A binder at this site on YcnE, a putative monooxygenase from Trichococcus, has to cover hydrophobic side chains spread over helices and strands while accommodating the charged and polar groups among them, including the backbone of an exposed strand edge.

Target sequence: MIVINAEFNIMPEQKQQFLNEISELIQASKQEEGCLSYQLYEAITDENNFVMVEKWENPQAIELHNATSHLQNFAKKVPDYSRDAPKITVSFVKE

Starting minibinder, 65 residues: RRVIELSESQRRMLEAAQRDDPMALYALRGLAVSLRVEGVSIEDIRAFFAEHGLAEKLRHLELPD

Folding the sequences together gives this model.
């Protein structure tokens, strides 16, 4: 099992648009084969800081996810909501 | 002497990671995952990425353990 954390720091004026569009990404990603979990969390102490926690069965599932239109469309828009690229952490969990 | 030989899919991910486009960081993530599952150490993966011009993008990708 592969766990991915993607951290976003979102400009306050773009927060609603970000939430609308990432909700579409979440819904589509949960339907992908090999997606075990795909959930967004907001920091209680920093309302503009978010982490997506993703769980993938294997590397091929991640490669296929990268090829989806829903991820590619979202990735093109990240600069609209954030000044920085996401900070991504990859963890490998034995089951 | 150890040499990292990329599969065709891994080579496509490397090329995508080297581009200046929105998917580059995700391609780097996918390549890192693929190499790690094949048993390449995190140290060797980081060195490989640095040797291929990806040191700046590595600042946005954490590979703990």
């Amino acid at each position: 099992m592969i766990v991915i954390n993607a951290e976003f720091n979102i400009m306050p004026e773009q927060k609603q648009q970000f939430l609308n569009e990432i909700s579409e990404l979440i819904q589509a990603s949960k339907q992908e084969e090999g997606c075990l979990s795909y959930q967004l969390y907001e920091a209680i102490t920093d309302e503009n800081n978010f982490v997506m926690v993703e769980k993938w069965e294997n590397p091929q599932a991640i490669e296929l996810h990268n090829a989806t239109s829903h991820l590619q469309n979202f990735a093109k828009k990240v600069p609209d909501y954030s000044r920085d690229a996401p900070k991504i952490t990859v963890s490998f969990v034995k089951e | 002497r150890r040499v990292i030989e990329l599969s065709e899919s891994q080579r496509r991910m490397l090329e995508a990671a080297q581009r200046d486009d929105p998917m580059a960081l995700y391609a780097l993530r996918g390549l890192a995952v693929s190499l790690r599952v094949e048993g390449v150490s995190i140290e060797d993966i980081r060195a490989f990425f640095a040797e291929h011009g990806l040191a700046e993008k590595l600042r946005h990708l954490e590979l703990p353990d």

The binder's second helix lies across the target's helices and sheet, and a short strand near its C-terminus runs along the sheet's edge. All structures and outcomes here are computed, and none has been checked by experiment. Each candidate is compared with the baseline, the best design up to that point.

## Valine at position 30

Valine in place of Gly30, in the binder's second helix, is strongly disfavored by the calculation. The glycine only grazes target Ile62 and Asn66. With valine, the model finds no reliable placement for the binder, so there are no new contacts to explain the result.

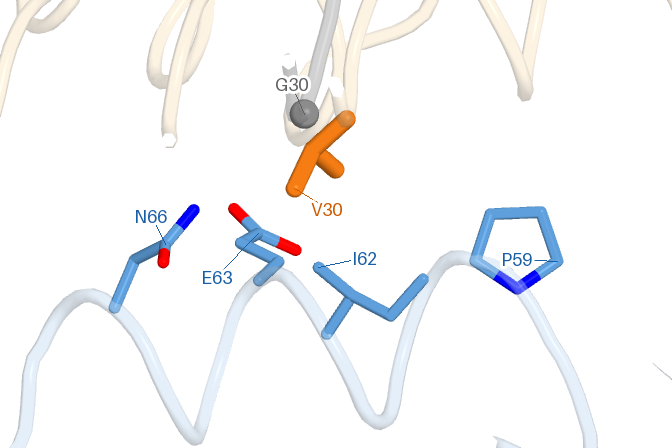
Valine (orange) in place of binder Gly30 (gray), with target Pro59, Ile62, Glu63 and Asn66 in blue. Only one of the repeated predictions is pictured each time, with dashes for its possible hydrogen bonds; the description keeps to bonds found in a majority of the models.

## Arginine at position 9

In the first helix, arginine in place of Ser9 is predicted to be neutral. The serine hydrogen-bonds to target Glu63, while arginine rests against it and forms a salt bridge. The charge pair apparently offers no advantage, and serine stays.

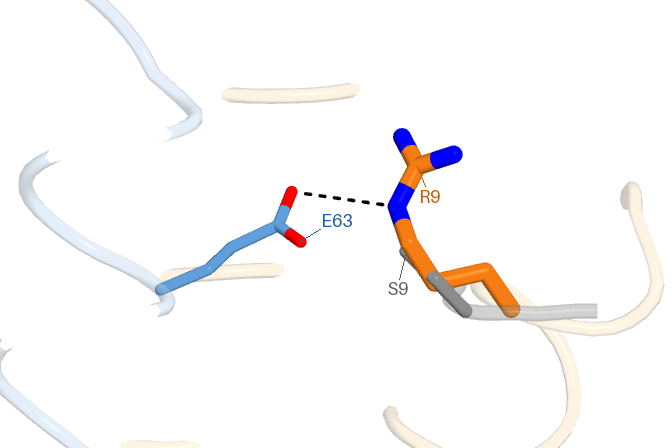
Arginine in place of binder Ser9, with target Glu63.

## Phenylalanine at position 26

Phenylalanine in place of Tyr26, in the second helix, comes out level with the baseline. Either ring lies against target Leu71, Ala75 and Ile88, and the backbone hydrogen bond to target Asn66 persists. Binder Met23 also reaches target Ala75. The hydroxyl seems dispensable, but the change is not kept.

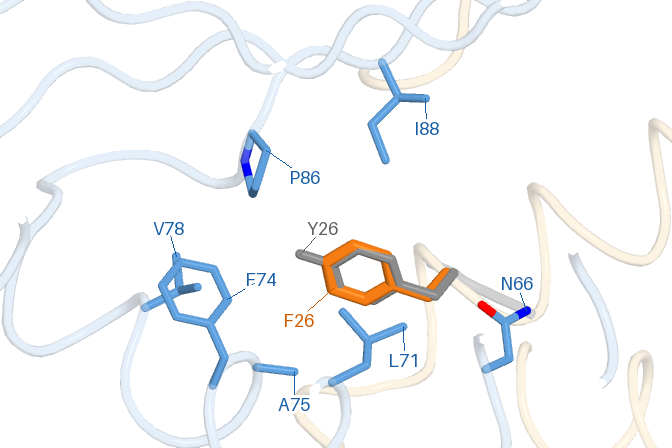
Phenylalanine in place of binder Tyr26, with target residues including Asn66, Leu71, Ala75 and Ile88.

## Tyrosine at position 25

With tyrosine in place of Leu25, also in the second helix, the candidate is less likely to bind, by the model. Leucine sits against target Pro86 and Ile88, whereas tyrosine meets Ala85 instead. Binder Pro22 and Met23 gain contact with target Pro79 and Ala75, respectively, but binder Arg29 loses its hydrogen bond to target Asn66. The larger ring probably cannot settle where leucine fits.

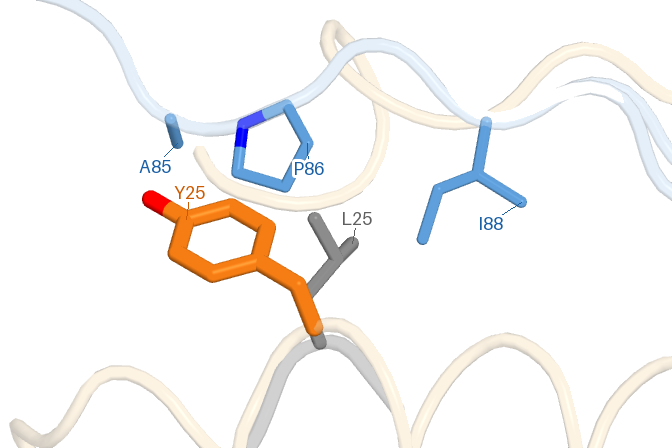
Tyrosine in place of binder Leu25, with target Ala85, Pro86 and Ile88.

## Phenylalanine at position 61

Phenylalanine in place of Leu61, on the binder's strand, comes out behind in the prediction. The ring keeps leucine's contact with target Ile88 and adds Val90, while binder Val37 parts from target Phe92. Extra bulk on the strand may shift how the second helix sits, outweighing the local gain.

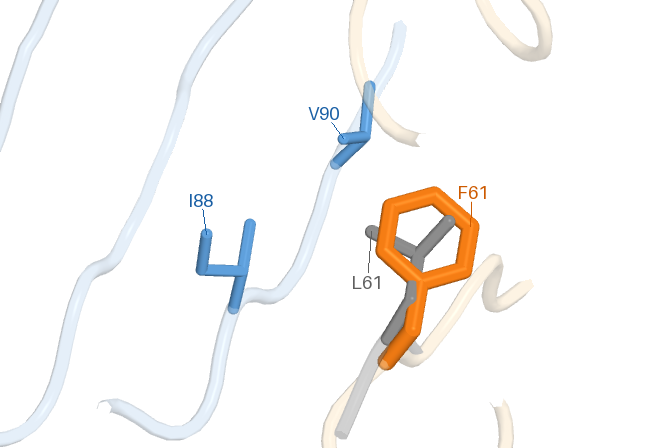
Phenylalanine in place of binder Leu61, with target Ile88 and Val90.

## Phenylalanine at position 29

The calculation disfavors phenylalanine in place of Arg29, in the second helix. Arginine lies along target Ile4 and Ile88, forms a salt bridge with Glu54 and hydrogen-bonds to Asn66. Phenylalanine trades those polar links for contact with target Ile62 and Val90. Binder Tyr26, Val33 and Val37 also lose touch with target Ile88, Ile2 and Phe92, respectively, suggesting that the rigid ring disturbs packing along the helix.

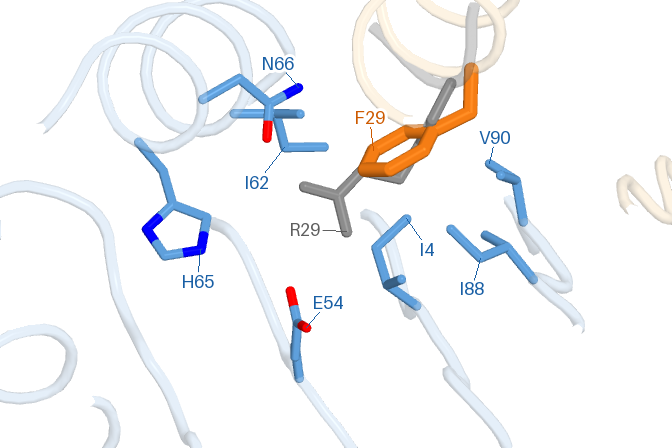
Phenylalanine in place of binder Arg29, with target residues including Ile4, Glu54, Asn66 and Ile88.

## Histidine at position 36

Histidine in place of Arg36, late in the second helix, is predicted to be beneficial. Both side chains lean on target Phe92, and binder Pro64 moves from target Thr89 to Phe92. A compact ring may suit this aromatic neighbor better than a long, flexible cation, though the contacts do not settle the reason. This candidate becomes the baseline.

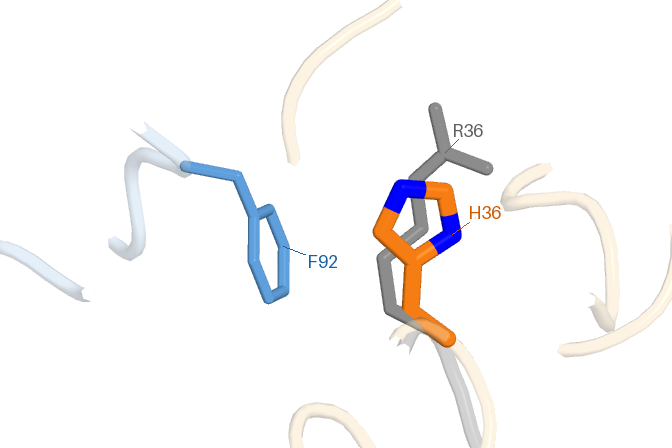
Histidine in place of binder Arg36, with target Phe92.

## Arginine at position 9, with His36

On the new baseline, arginine in place of Ser9 leaves the prediction essentially unchanged. Serine now only brushes target Glu63. Arginine packs against it and makes a salt bridge, and binder Met13 touches it too, yet these additions bring no predicted benefit.

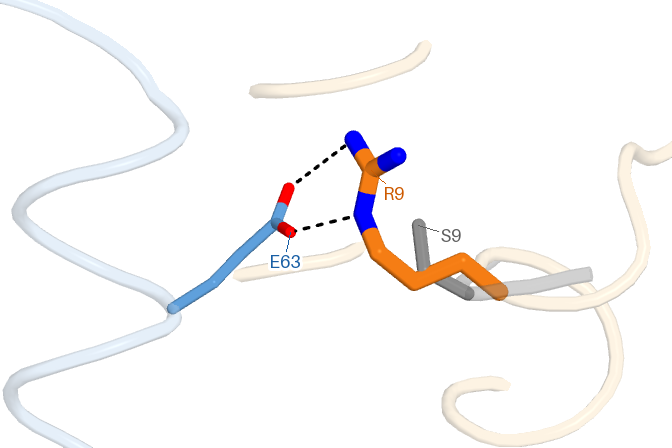
Arginine in place of binder Ser9, shown with target Glu63.

## Asparagine at position 30

A candidate with asparagine in place of Gly30 is about as likely to bind as the baseline, by the model. Asparagine makes fuller contact with target Ile62, while binder Met13 reaches target Glu63 and binder Arg29 reaches target Val90. However, Arg29 loses its salt bridge to target Glu54, and binder Val33 leaves target Ile2 and Ile62. The gains and losses may cancel.

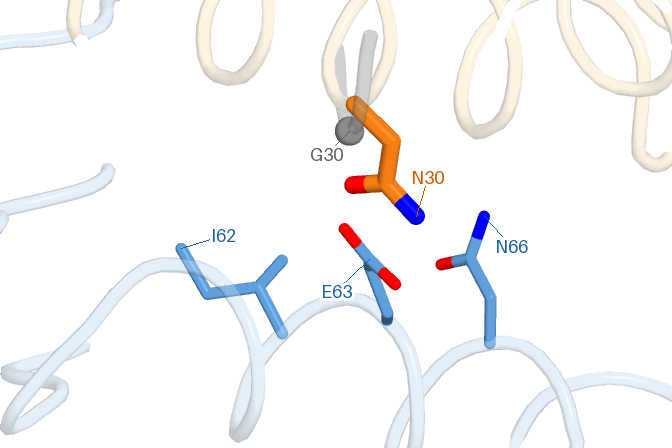
Asparagine in place of binder Gly30, with target Ile62, Glu63 and Asn66.

## Asparagine at position 62

On the binder's strand, asparagine in place of Glu62 is neither favored nor disfavored by the calculation. The packing and salt bridge with target Lys87 disappear, but asparagine hydrogen-bonds to target Thr89, and binder Arg59 gains a backbone hydrogen bond to Lys87. Backbone pairing with target Ile88 and Val90 survives, and may matter more than the charge.

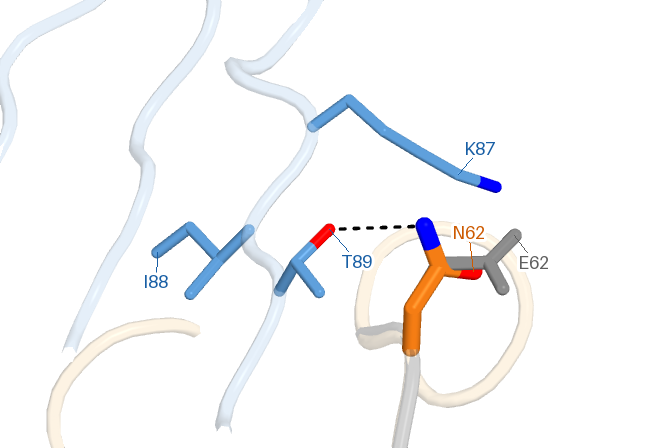
Asparagine in place of binder Glu62, with target Lys87, Ile88 and Thr89.

## Asparagine at position 9

Asparagine in place of Ser9 is predicted to make no appreciable difference. A hydrogen bond replaces serine's glancing contact with target Glu63, which binder Met13 also meets. As with arginine, closer engagement of this glutamate seems to earn little, perhaps because water already satisfies it.

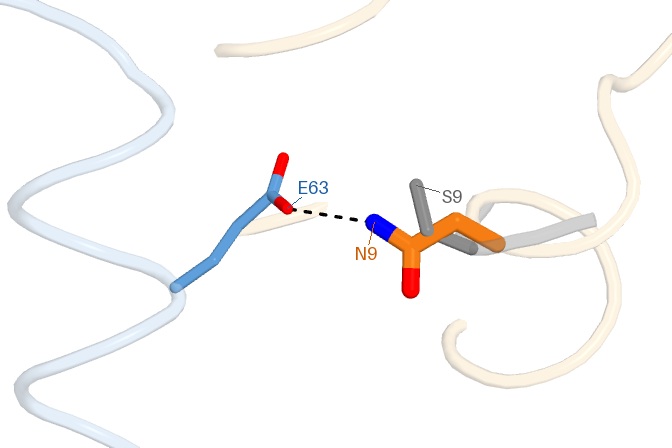
Asparagine in place of binder Ser9, with target Glu63.

## Lysine at position 64

Lysine in place of Pro64, at the end of the binder's strand, comes out ahead in the prediction. Proline rests on target Phe92. Lysine lies against target Thr89 and forms backbone-to-backbone hydrogen bonds with Val90 and Phe92. Binder Asp65 now contacts Phe92, and binder Arg29 contacts Val90.

Proline has no backbone NH to donate and restricts the chain's shape, so replacing it probably lets the strand pairing extend. The benefit may owe more to this than to lysine's charge. Lys64 joins His36 in the baseline.

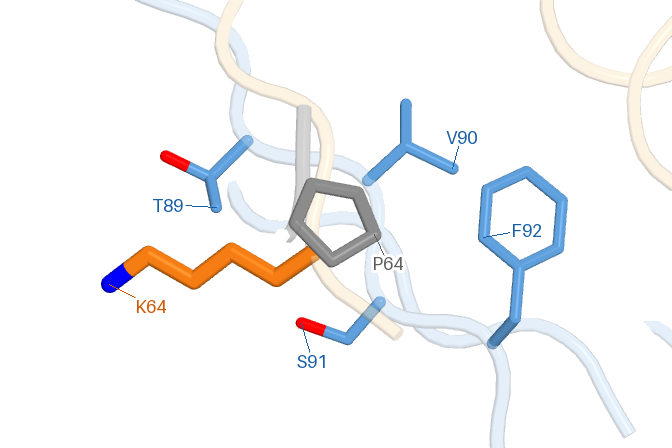
Lysine in place of binder Pro64, with target Thr89, Val90, Ser91 and Phe92.

## Phenylalanine at position 26, with His36 and Lys64

Against this baseline, phenylalanine in place of Tyr26 is predicted to be neutral. It preserves the packing against target Leu71, Ala75 and Ile88 and the backbone hydrogen bond to Asn66, again suggesting little role for the hydroxyl.

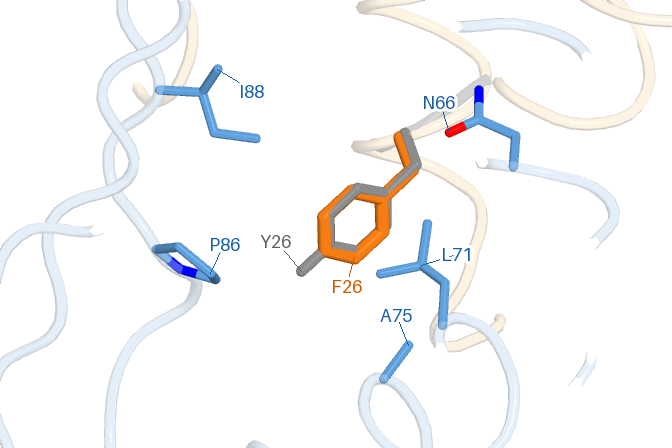
Phenylalanine in place of binder Tyr26, with target Asn66, Leu71, Ala75, Pro86 and Ile88.

## Glutamine at position 62

The prediction holds steady with glutamine in place of Glu62. The similarly sized, uncharged amide gives up the salt bridge to target Lys87 but retains contact with Thr89 and backbone pairing with Ile88 and Val90. With no compensating contact elsewhere, this is cleaner evidence that the charge is optional.

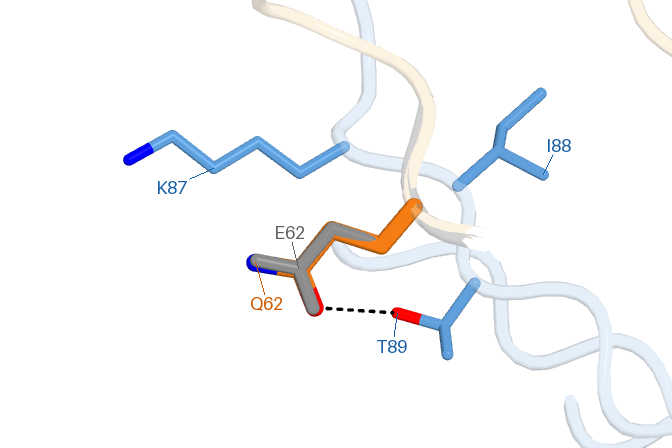
Glutamine in place of binder Glu62, with target Lys87, Ile88 and Thr89.

## Valine at position 30, with His36 and Lys64

Valine in place of Gly30 now comes out about even in the prediction. Where glycine skims target Asn66, valine presses against Ile62, Glu63 and Asn66. Binder Met23, Val33 and Val37 lose contact with target Leu71, Ile62 and Phe92, respectively. The same change is strongly disfavored in the starting design, so His36 and Lys64 may anchor the binder well enough to absorb it, although their roles cannot be separated. Glycine stays.

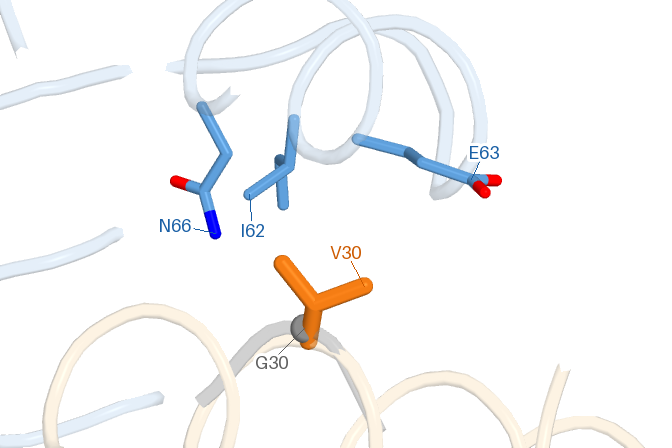
Valine in place of binder Gly30, with target Ile62, Glu63 and Asn66.

## Proline at position 26

By the model, proline in place of Tyr26 makes binding neither more nor less likely. The backbone hydrogen bond to target Asn66 remains, but the ring's contacts with Leu71, Ala75 and Ile88 vanish. Binder Leu25 also loses target Pro86, and binder Arg29 loses target Val90. Helices often accept proline in their first turn, but the contacts do not explain why the lost packing costs so little.

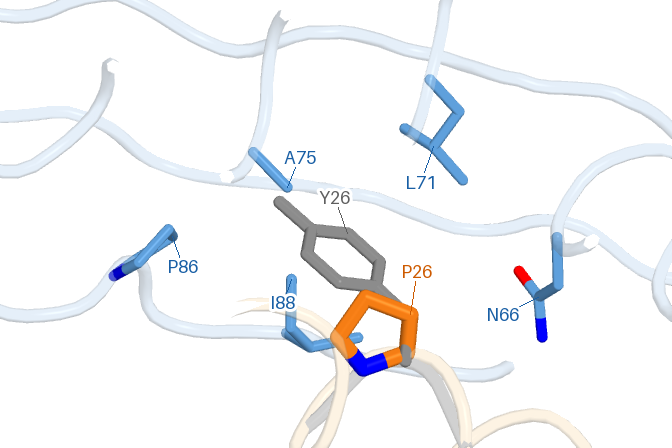
Proline in place of binder Tyr26, with target Asn66, Leu71, Ala75, Pro86 and Ile88.

## Methionine at position 29

Methionine in place of Arg29 is a neutral change in the calculation. It keeps contact with target Ile4 and Val90, exchanges Ile88 for Ile62, and drops the polar links to Glu54 and Asn66. Phenylalanine also drops those links and is disfavored, albeit on an earlier baseline, so a long, flexible shape may count for more here than charge.

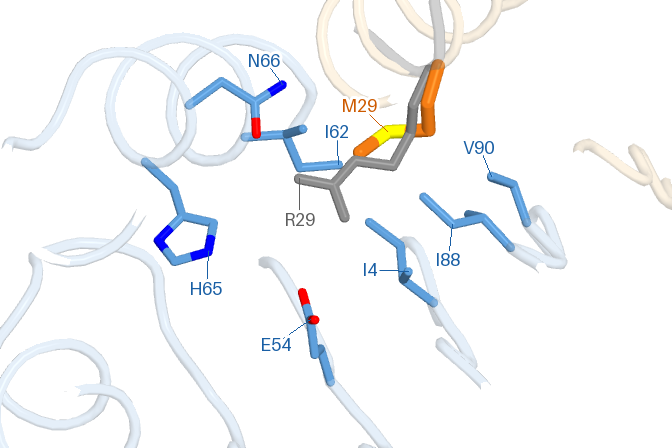
Methionine in place of binder Arg29, with target residues including Ile4, Glu54, Ile62 and Val90.

## Tyrosine at position 60

Tyrosine in place of His60, in the helix just before the binder's strand, is on a par with the baseline in the prediction. Both residues touch target Ala85 and share a backbone hydrogen bond with Ile88, so the larger ring appears to add nothing.

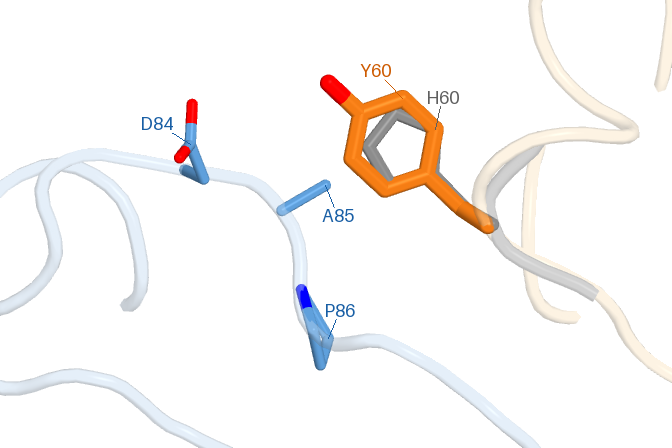
Tyrosine in place of binder His60, with target Asp84, Ala85 and Pro86.

## The resulting design

The best design carries histidine in place of Arg36 and lysine in place of Pro64. By the model, it is far more likely to bind than the starting design, and its interface is predicted with confidence.

Final sequence: RRVIELSESQRRMLEAAQRDDPMALYALRGLAVSLHVEGVSIEDIRAFFAEHGLAEKLRHLELKD

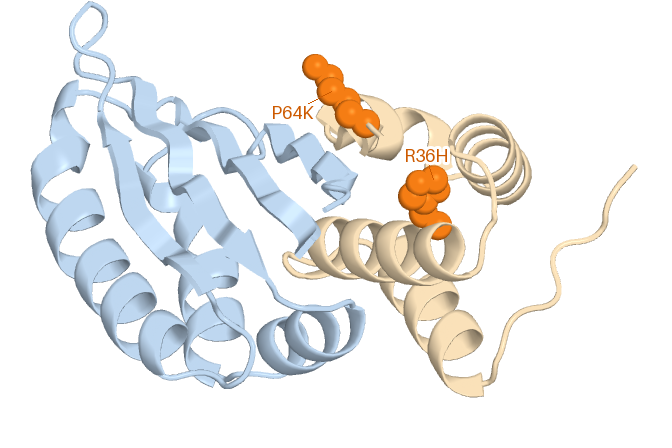
The final complex, with the target in pale blue, the binder in pale orange and the side chains that differ from the start as orange spheres.

## What this target wants from a binder

The predictions favor a helix covering the target's hydrophobic surface beside a strand paired with its sheet edge. Binder positions 60, 62 and 64 supply backbone hydrogen bonds to target Ile88, Val90 and Phe92. Position 64 appears to want a residue with a backbone NH, though lysine is the only replacement examined. Position 60 accepts histidine or tyrosine, and position 62 an acid or an amide.

On the binder's helix, the calculation favors leucine at 25, a long, flexible arginine or methionine at 29 over target Ile4, and histidine at 36 against target Phe92. Binder Pro22, Met23, Val33, Val37 and Leu63 provide further hydrophobic contact, but their preferences are unexplored. Position 26 tolerates even the loss of its aromatic ring, and salt bridges from positions 9 and 62 bring no clear predicted advantage.

The predictions argue against proline at binder position 64 and against the bulky aromatics tried at 25, 29 and 61, even where they add contacts. Glycine is the safest choice at 30, where larger residues are at best neutral and valine can be strongly disfavored, depending on the rest of the binder.